# Substitutions in a minibinder against an Lrp/AsnC family regulator

The target was an Lrp/AsnC family transcriptional regulator from Chloroflexota.

Target sequence: MINAYLLIDAEPARLQDLVEELADMKLDHTVVKSVHAVAGQFNLIAYVEAPSVPELGECVTQGIAEAVGIRRIETNIVIW

Starting binder: MNIFERIVYILDGIQISKFATEEMKARARRIAEELKEAVRNGDDEAYDEAKERAIELIRDYTRAFSI

Predicted starting complex, target first:
């Protein structure tokens, strides 16, 4: 298993809905473990877990990035 | 899983990822070999150097699926 923090720039009007949508997202083999709206340059932070590096890429590009209102995702893989 | 095993696991994933360029895959393979060799030889300096290069590659790789 690998973990990552996804730093997200989302449309502000969508933040409340996106927190709920991402927290409930059902992805094959990938889990969104937590998500919070934050104050800062990025306005959502999600913590995710995937079986492998390629599956993390699928989660980001074909799962989370497809939610309406997502403008930008920066992925930080946990190394320790 | 310790930090060595985790980094090698990530590098192995890069080697087979459709998001990685062939250059990144070659880097991942080479660094994984260097880490394993350093551990096998007890060469702490080689291990630290390879680990730093691994972290740099992992950072570069995540740009491949940023939006």
């Amino acid at each position: 298993m690998i973990n990552a923090y996804l730093l997200i720039d989302a449309e502000p009007a969508r933040l409340q809905d996106l927190v709920e949508e991402l927290a409930d997202m059902k992805l094959d083999h990938t889990v969104v473990k937590s998500v919070h709206a934050v104050a800062g340059q990025f306005n959502l932070i999600a913590y995710v877990e995937a079986p492998s590096v390629p599956e993390l890429g699928e989660c980001v590009t074909q799962g989370i990035a497809e939610a309406v209102g997502i403008r930008r995702i920066e992925t930080n893989i946990v190394i320790w | 899983m310790n930090i060595f095993e985790r980094i090698v696991y990530i590098l192995d994933g890069i080697q087979i990822s459709k998001f990685a360029t062939e250059e990144m895959k070659a880097r991942a393979r080479r660094i994984a070999e260097e880490l394993k060799e350093a551990v096998r030889n007890g060469d702490d300096e080689a291990y630290d150097e390879a680990k730093e290069r691994a972290i740099e590659l992992i950072r570069d790789y995540t740009r491949a699926f940023s939006i």

Nothing was measured at the bench: every structure and outcome here is a computed prediction.

## Helix 1 and the loops

The first mutant was N2F+I14W+S17Y+I67D. Binder N2 and I14 had grazed target W80 and V53, respectively, and S17 had rested on target P54. Binder I67 had lain against target A65, R72 and I73, pairing backbones with the last. Relative to the starting design, predicted binding deteriorated sharply. The mutant could not be placed reliably, so no single cause emerged, though a charge at the hydrophobic position 67 may have been costly.

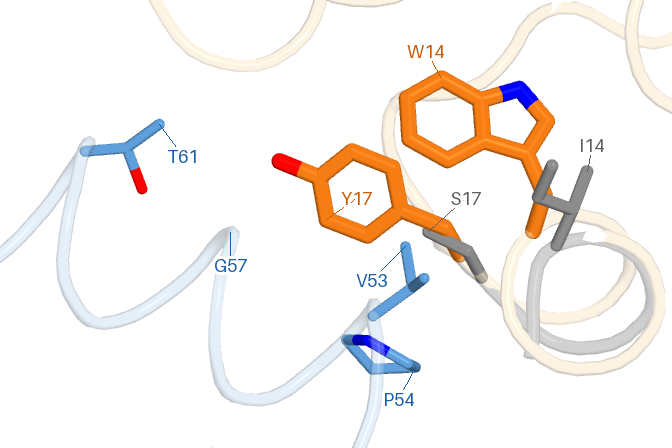
S17Y and I14W near target V53, P54, G57 and T61, with old side chains gray, new ones orange and target residues blue. Each close-up shows one of several predicted models, with close polar atoms joined by dashes; the text goes by what most predictions agree on, which may be fewer bonds.

In M1Q+R6E+I14R+K18Y, binder M1 had lacked a steady partner, R6 had leaned on target I79, I14 had grazed target V53, and K18 had formed a salt bridge with target E58. The set appeared to impair modelled binding severely, again leaving the binding mode uncertain. Removing the positive charge opposite target E58 was one plausible cause.

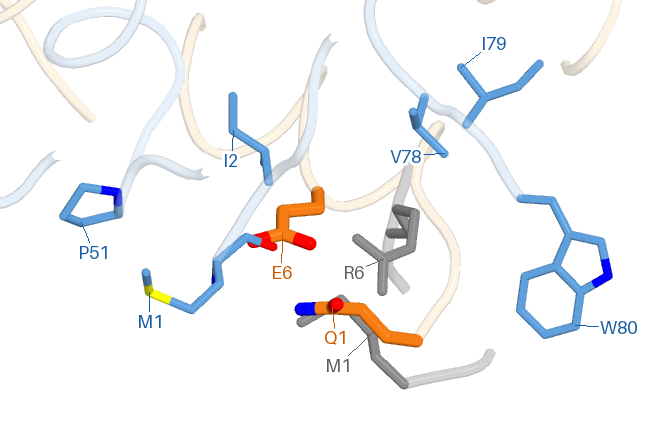
R6E and M1Q near target I2, V78, I79 and W80, with the mutant laid onto the earlier design's pose.

## Helix 3 and its neighbours

Next came I31L+F65I. Binder I31, in helix 2, had made no lasting target contact, while F65, at the end of helix 3, had touched target G57, V60 and T75. With the starting design as the baseline, the pair raised predicted affinity and was carried forward. Binder I65 met target L56, G57 and T75 and hydrogen-bonded to T75 through its own backbone, while binder S66 gained a bond to the backbone of target T75. The smaller side chain may have let this segment settle closer.

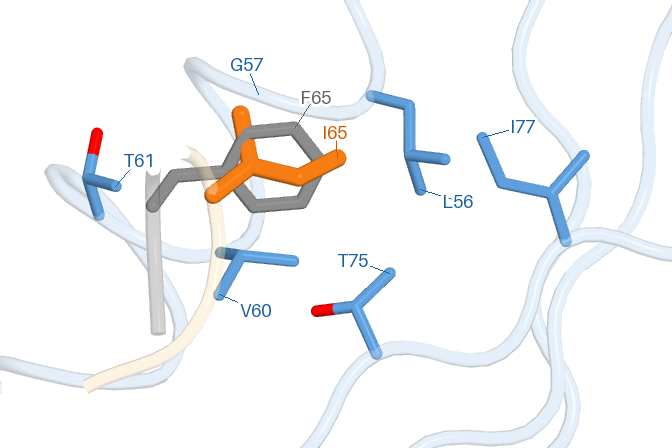
F65I among target L56, G57, V60 and T75.

F19M+I65L changed that isoleucine along with binder F19, a loop residue that had covered target G57, E58 and T61. It amounted to a downgrade in predicted binding from the best design so far. Binder M19 only brushed target T61, and L65 lost both target L56 and the hydrogen bond to target T75. Either loss could have been responsible.

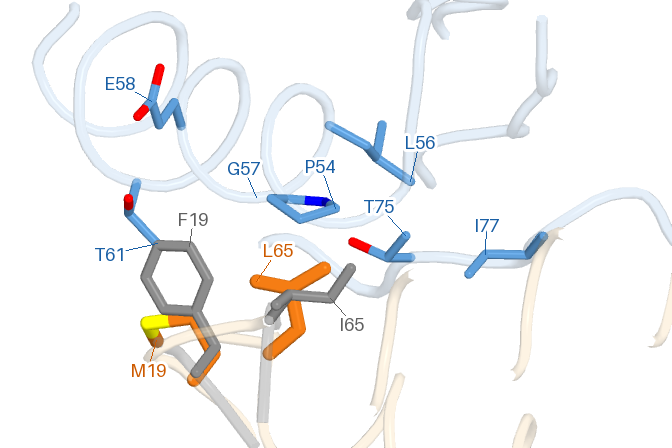
I65L and F19M near target L56, G57, E58, T61 and T75.

Before I3M+R6Y+F19L+I55L, binder I3 had touched target W80, R6 and I55 had shared target I79, and F19 had spanned target G57, E58 and T61. With these installed, the design was predicted to be a far inferior binder. Binder M3 and L55 kept their partners, and Y6 added target I2 and a hydrogen bond to the backbone of target V78. However, L19 reached only target G57, I10 lost target I77, and I65 lost target L56 and G57. The lost packing probably outweighed the gains.

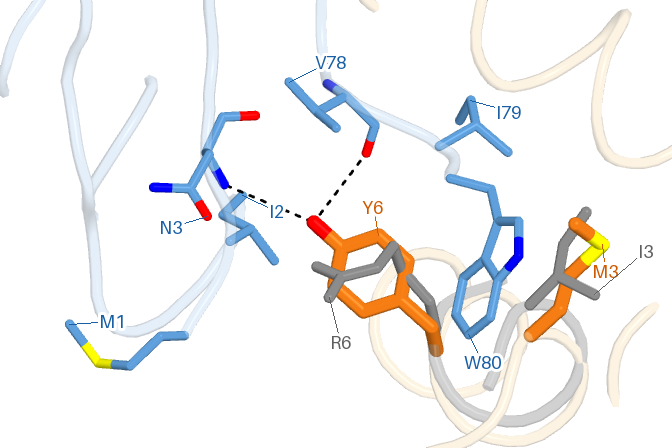
R6Y and I3M beside target I2, V78, I79 and W80.

T62A removed a helix 3 threonine that had touched target T75 and I77 and hydrogen-bonded to the T75 backbone. Relative to the best design so far, predicted binding improved, and alanine was kept. Binder A62 retained both packing partners. Binder Y61 gained a hydrogen bond to the backbone of target V53 and S66 another to target T75, although I65 lost its hydrogen bond and I10 lost target I77. Alanine is small and favors helices, so it may have seated helix 3 well enough to repay the missing bonds.

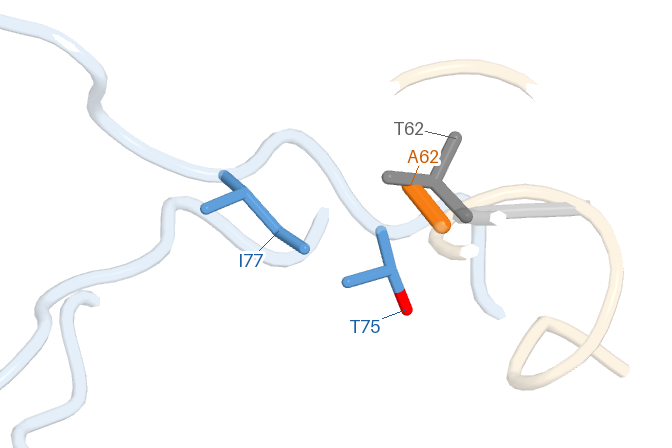
T62A against target T75 and I77.

In R6K+I55P+A62E+I67V, binder R6 and I55 had rested on target I79, A62 on target T75 and I77, and I67 on target A65 and I73. The combination appeared to impair modelled binding. Binder K6 and P55 made only glancing contacts, and S66 lost both bonds to target T75. This came despite E62 hydrogen-bonding to the backbone of target I77 and V67 adding target T61. Proline may have distorted helix 3, or glutamate may have been too large for position 62.

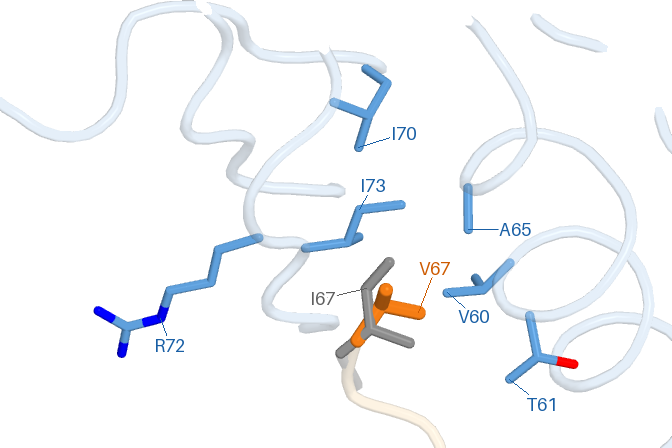
I67V near target T61, A65 and I73.

## The C-terminal tail and the helix faces

S66T added a methyl group to the binder serine that had hydrogen-bonded to target T75. Against the best design so far, it lowered predicted affinity. Binder T66 lay on target R72 and E74 without those bonds, and I65 lost target L56. The branched side chain apparently could not adopt serine's bonding geometry.

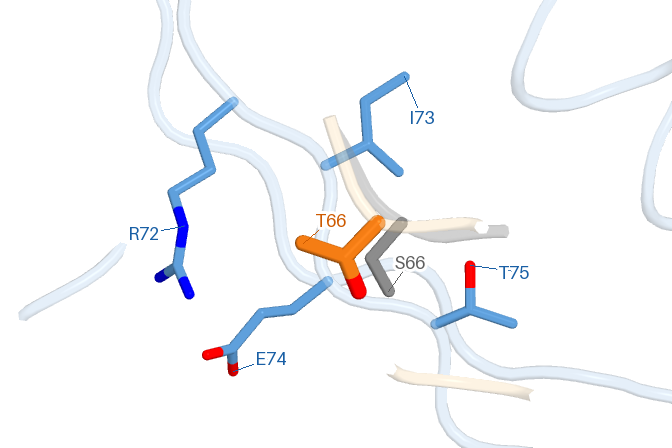
S66T beside target R72, E74 and T75.

I10Y+I55W+Y61W+I67M replaced binder I10, which had touched target V53, I55 on target I79, Y61 on target V53 and I77, and I67 on target A65 and I73. The prediction was a large downgrade to binding. Binder Y10 moved to target I2, I77 and I79, W55 stayed on target I79, and M67 added target I70 and R72. Binder W61 spread further but gave up the hydrogen bond to target V53, while binder S17, I58 and I65 each lost packing. The larger aromatics may have wedged the binder out of position.

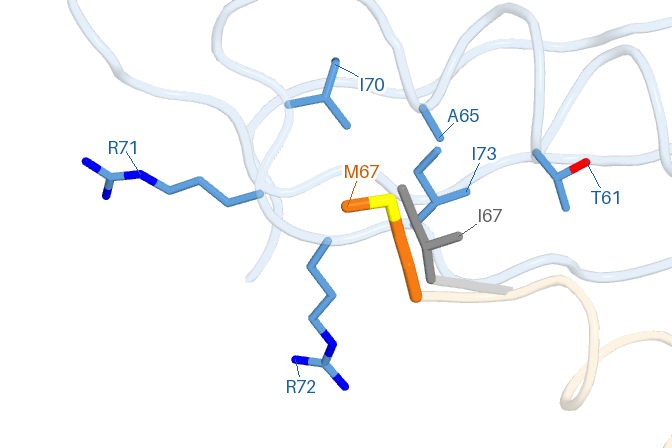
I67M among target A65, I70, R72 and I73.

I65F restored the original phenylalanine where isoleucine had touched target L56, G57 and T75. With it installed, the design was expected to be a much poorer binder. The ring traded target L56 for V60, and binder Y61 and S66 lost their hydrogen bonds to the target. This isolated the value of isoleucine, which likely lay in letting its neighbours reach the target backbone.

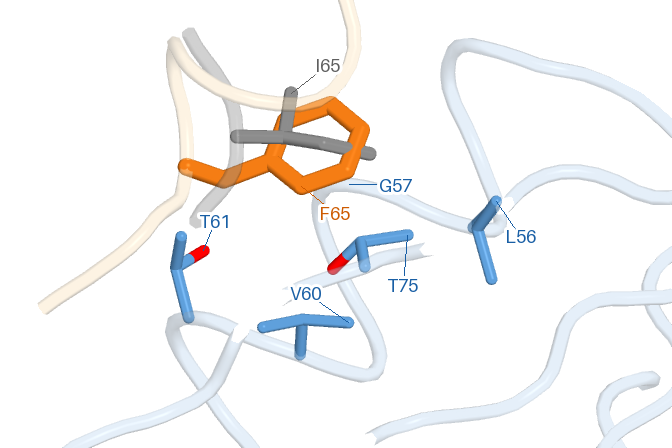
I65F near target L56, G57, V60 and T75.

## Helices 1 and 2 and the interface rim

In M1A+Y9N+G13R+S66K, binder M1 had lacked a partner, and Y9 had touched target I2 and hydrogen-bonded to the backbone of target P51. Binder G13 had skimmed target V53 and P54, and S66 had bonded to target T75. Relative to the best design so far, predicted binding fell steeply. Binder R13 gained a hydrogen bond to target S52 and a salt bridge with target E55. But A1 and N9 held no steady contact, K66 only brushed target T61, and binder R6 and I65 lost partners. The new salt bridge apparently could not offset those losses.

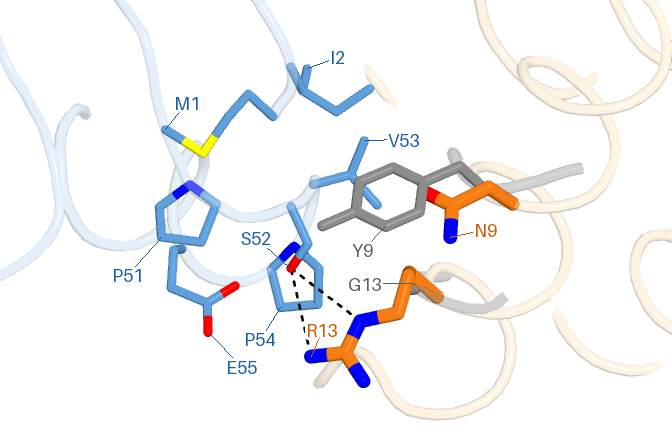
G13R and Y9N near target I2, P51, S52, P54 and E55.

I16V+R30E altered binder I16, which had lightly touched target P54, and R30, which had no steady partner. It appeared to have essentially no effect on modelled binding and was not retained. Binder V16 still grazed target P54 and E30 stayed unengaged, suggesting that neither position contributed much.

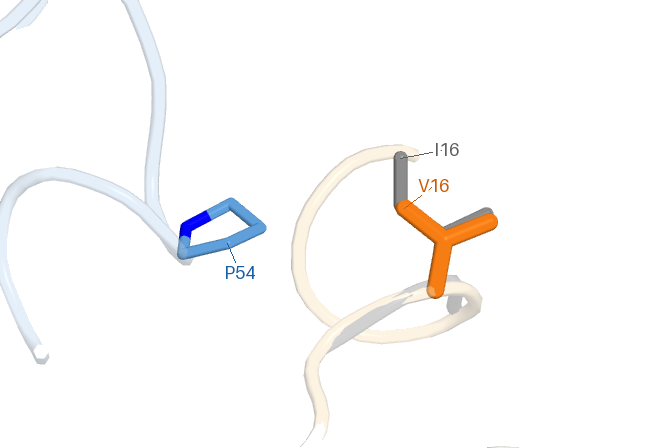
I16V next to target P54.

Before I3V+K18R+I55V+I67V, binder I3 had touched target W80, K18 had paired with target E58, I55 had touched target I79, and I67 had lain on target A65 and I73. With the best design so far as the baseline, the set raised predicted affinity, and all four were carried forward. Binder V3 and R18 preserved their interactions, while binder V55, I7 and K51 newly reached target W80. Binder V67 touched target T61 and A65 and kept its backbone pairing, and S66 retained only its bond to the backbone of target T75. Shorter side chains may have let the helices close around target W80, but no single substitution could be credited.

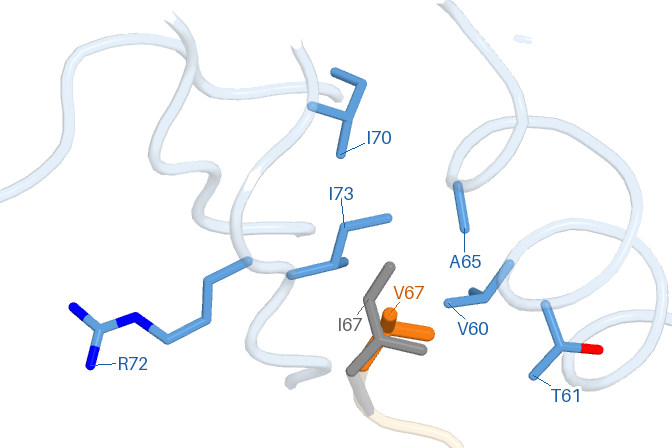
I67V beside target T61, A65 and I73.

R27L replaced a helix 2 arginine with no lasting target contact. It was about neutral for predicted binding and was not kept. Binder L27 was equally unengaged. Binder I7 and K51 lost target W80, a change that the contacts at position 27 did not explain.

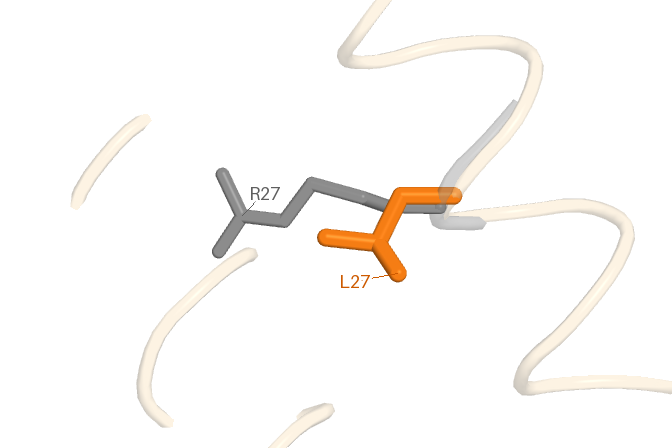
R27L, with no target residue close enough to be drawn.

## Around the target's chain ends

In Y9F+K51L, binder Y9 had engaged target I2 and the backbone of target P51, and binder K51 had lain against target W80. With the pair installed, the design was predicted to be an inferior binder. Binder F9, lacking the hydroxyl, lost the hydrogen bond and moved to target S52, while L51 made no steady contact. Either loss may have mattered.

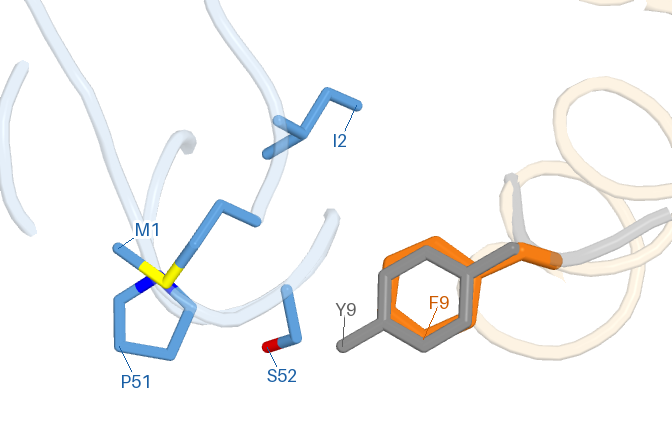
Y9F near target I2, P51 and S52.

V3F+A62S changed binder V3, which had touched target W80, and A62, which had touched target T75 and I77. Relative to the best design so far, predicted binding deteriorated. Binder F3 still met target W80, but binder I7, K51 and V55 no longer did, and S62 kept only target I77. The ring may have displaced its neighbours, or a hydroxyl may again have suited position 62 poorly.

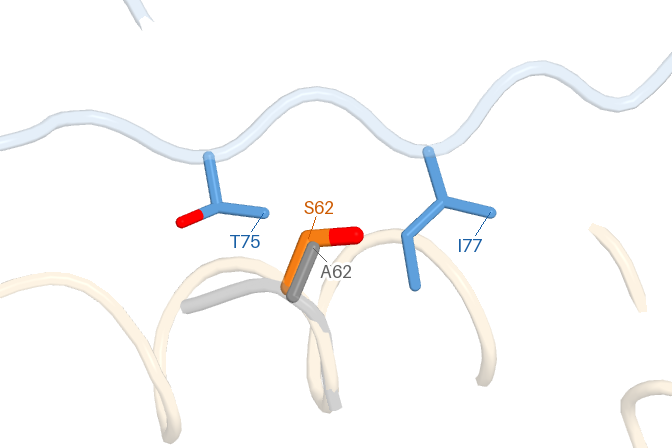
A62S against target T75 and I77.

## The whole interface

The best design overall carried I3V+K18R+I31L+I55V+T62A+F65I+I67V. It was predicted to bind far better than the start, with a confidently modelled interface.

Final binder: MNVFERIVYILDGIQISRFATEEMKARARRLAEELKEAVRNGDDEAYDEAKERAVELIRDYARAISV

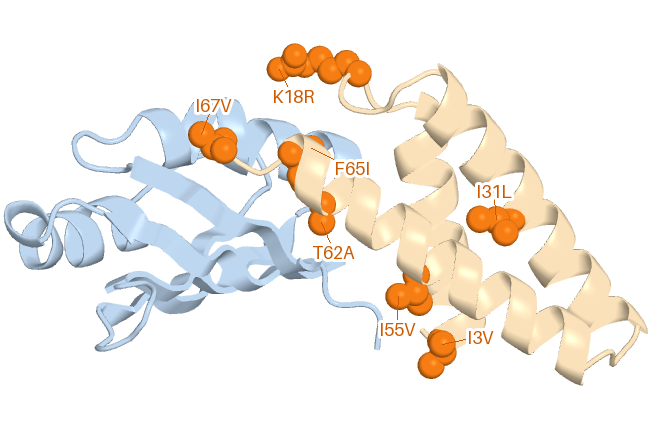
The final complex, with the target pale blue, the binder pale orange and side chains that differ from the start as orange spheres.

The predictions favored compact binder side chains facing target L56, G57, T75 and I77: alanine at 62, isoleucine at 65 and serine at 66, each supported by a single substitution. They also favored valines at binder positions 3, 55 and 67 together with arginine at 18, though only as a group. That set placed small hydrophobic residues against target I79, W80, T61 and A65 and kept a positive charge opposite target E58.

The favored designs preserved hydrogen bonds to the target backbone from binder Y9, Y61, S66 and the main chain of residue 67. They also kept the aromatic F19 over target G57, E58 and T61, and packing from binder R6, I10 and I58.

The predictions disfavored phenylalanine at binder position 65 and threonine at 62 or 66. Less certainly, since these came in combinations, they disfavored larger aromatics at 3, 10, 55 and 61, proline in helix 3, aspartate at 67, and replacing Y9 or F19.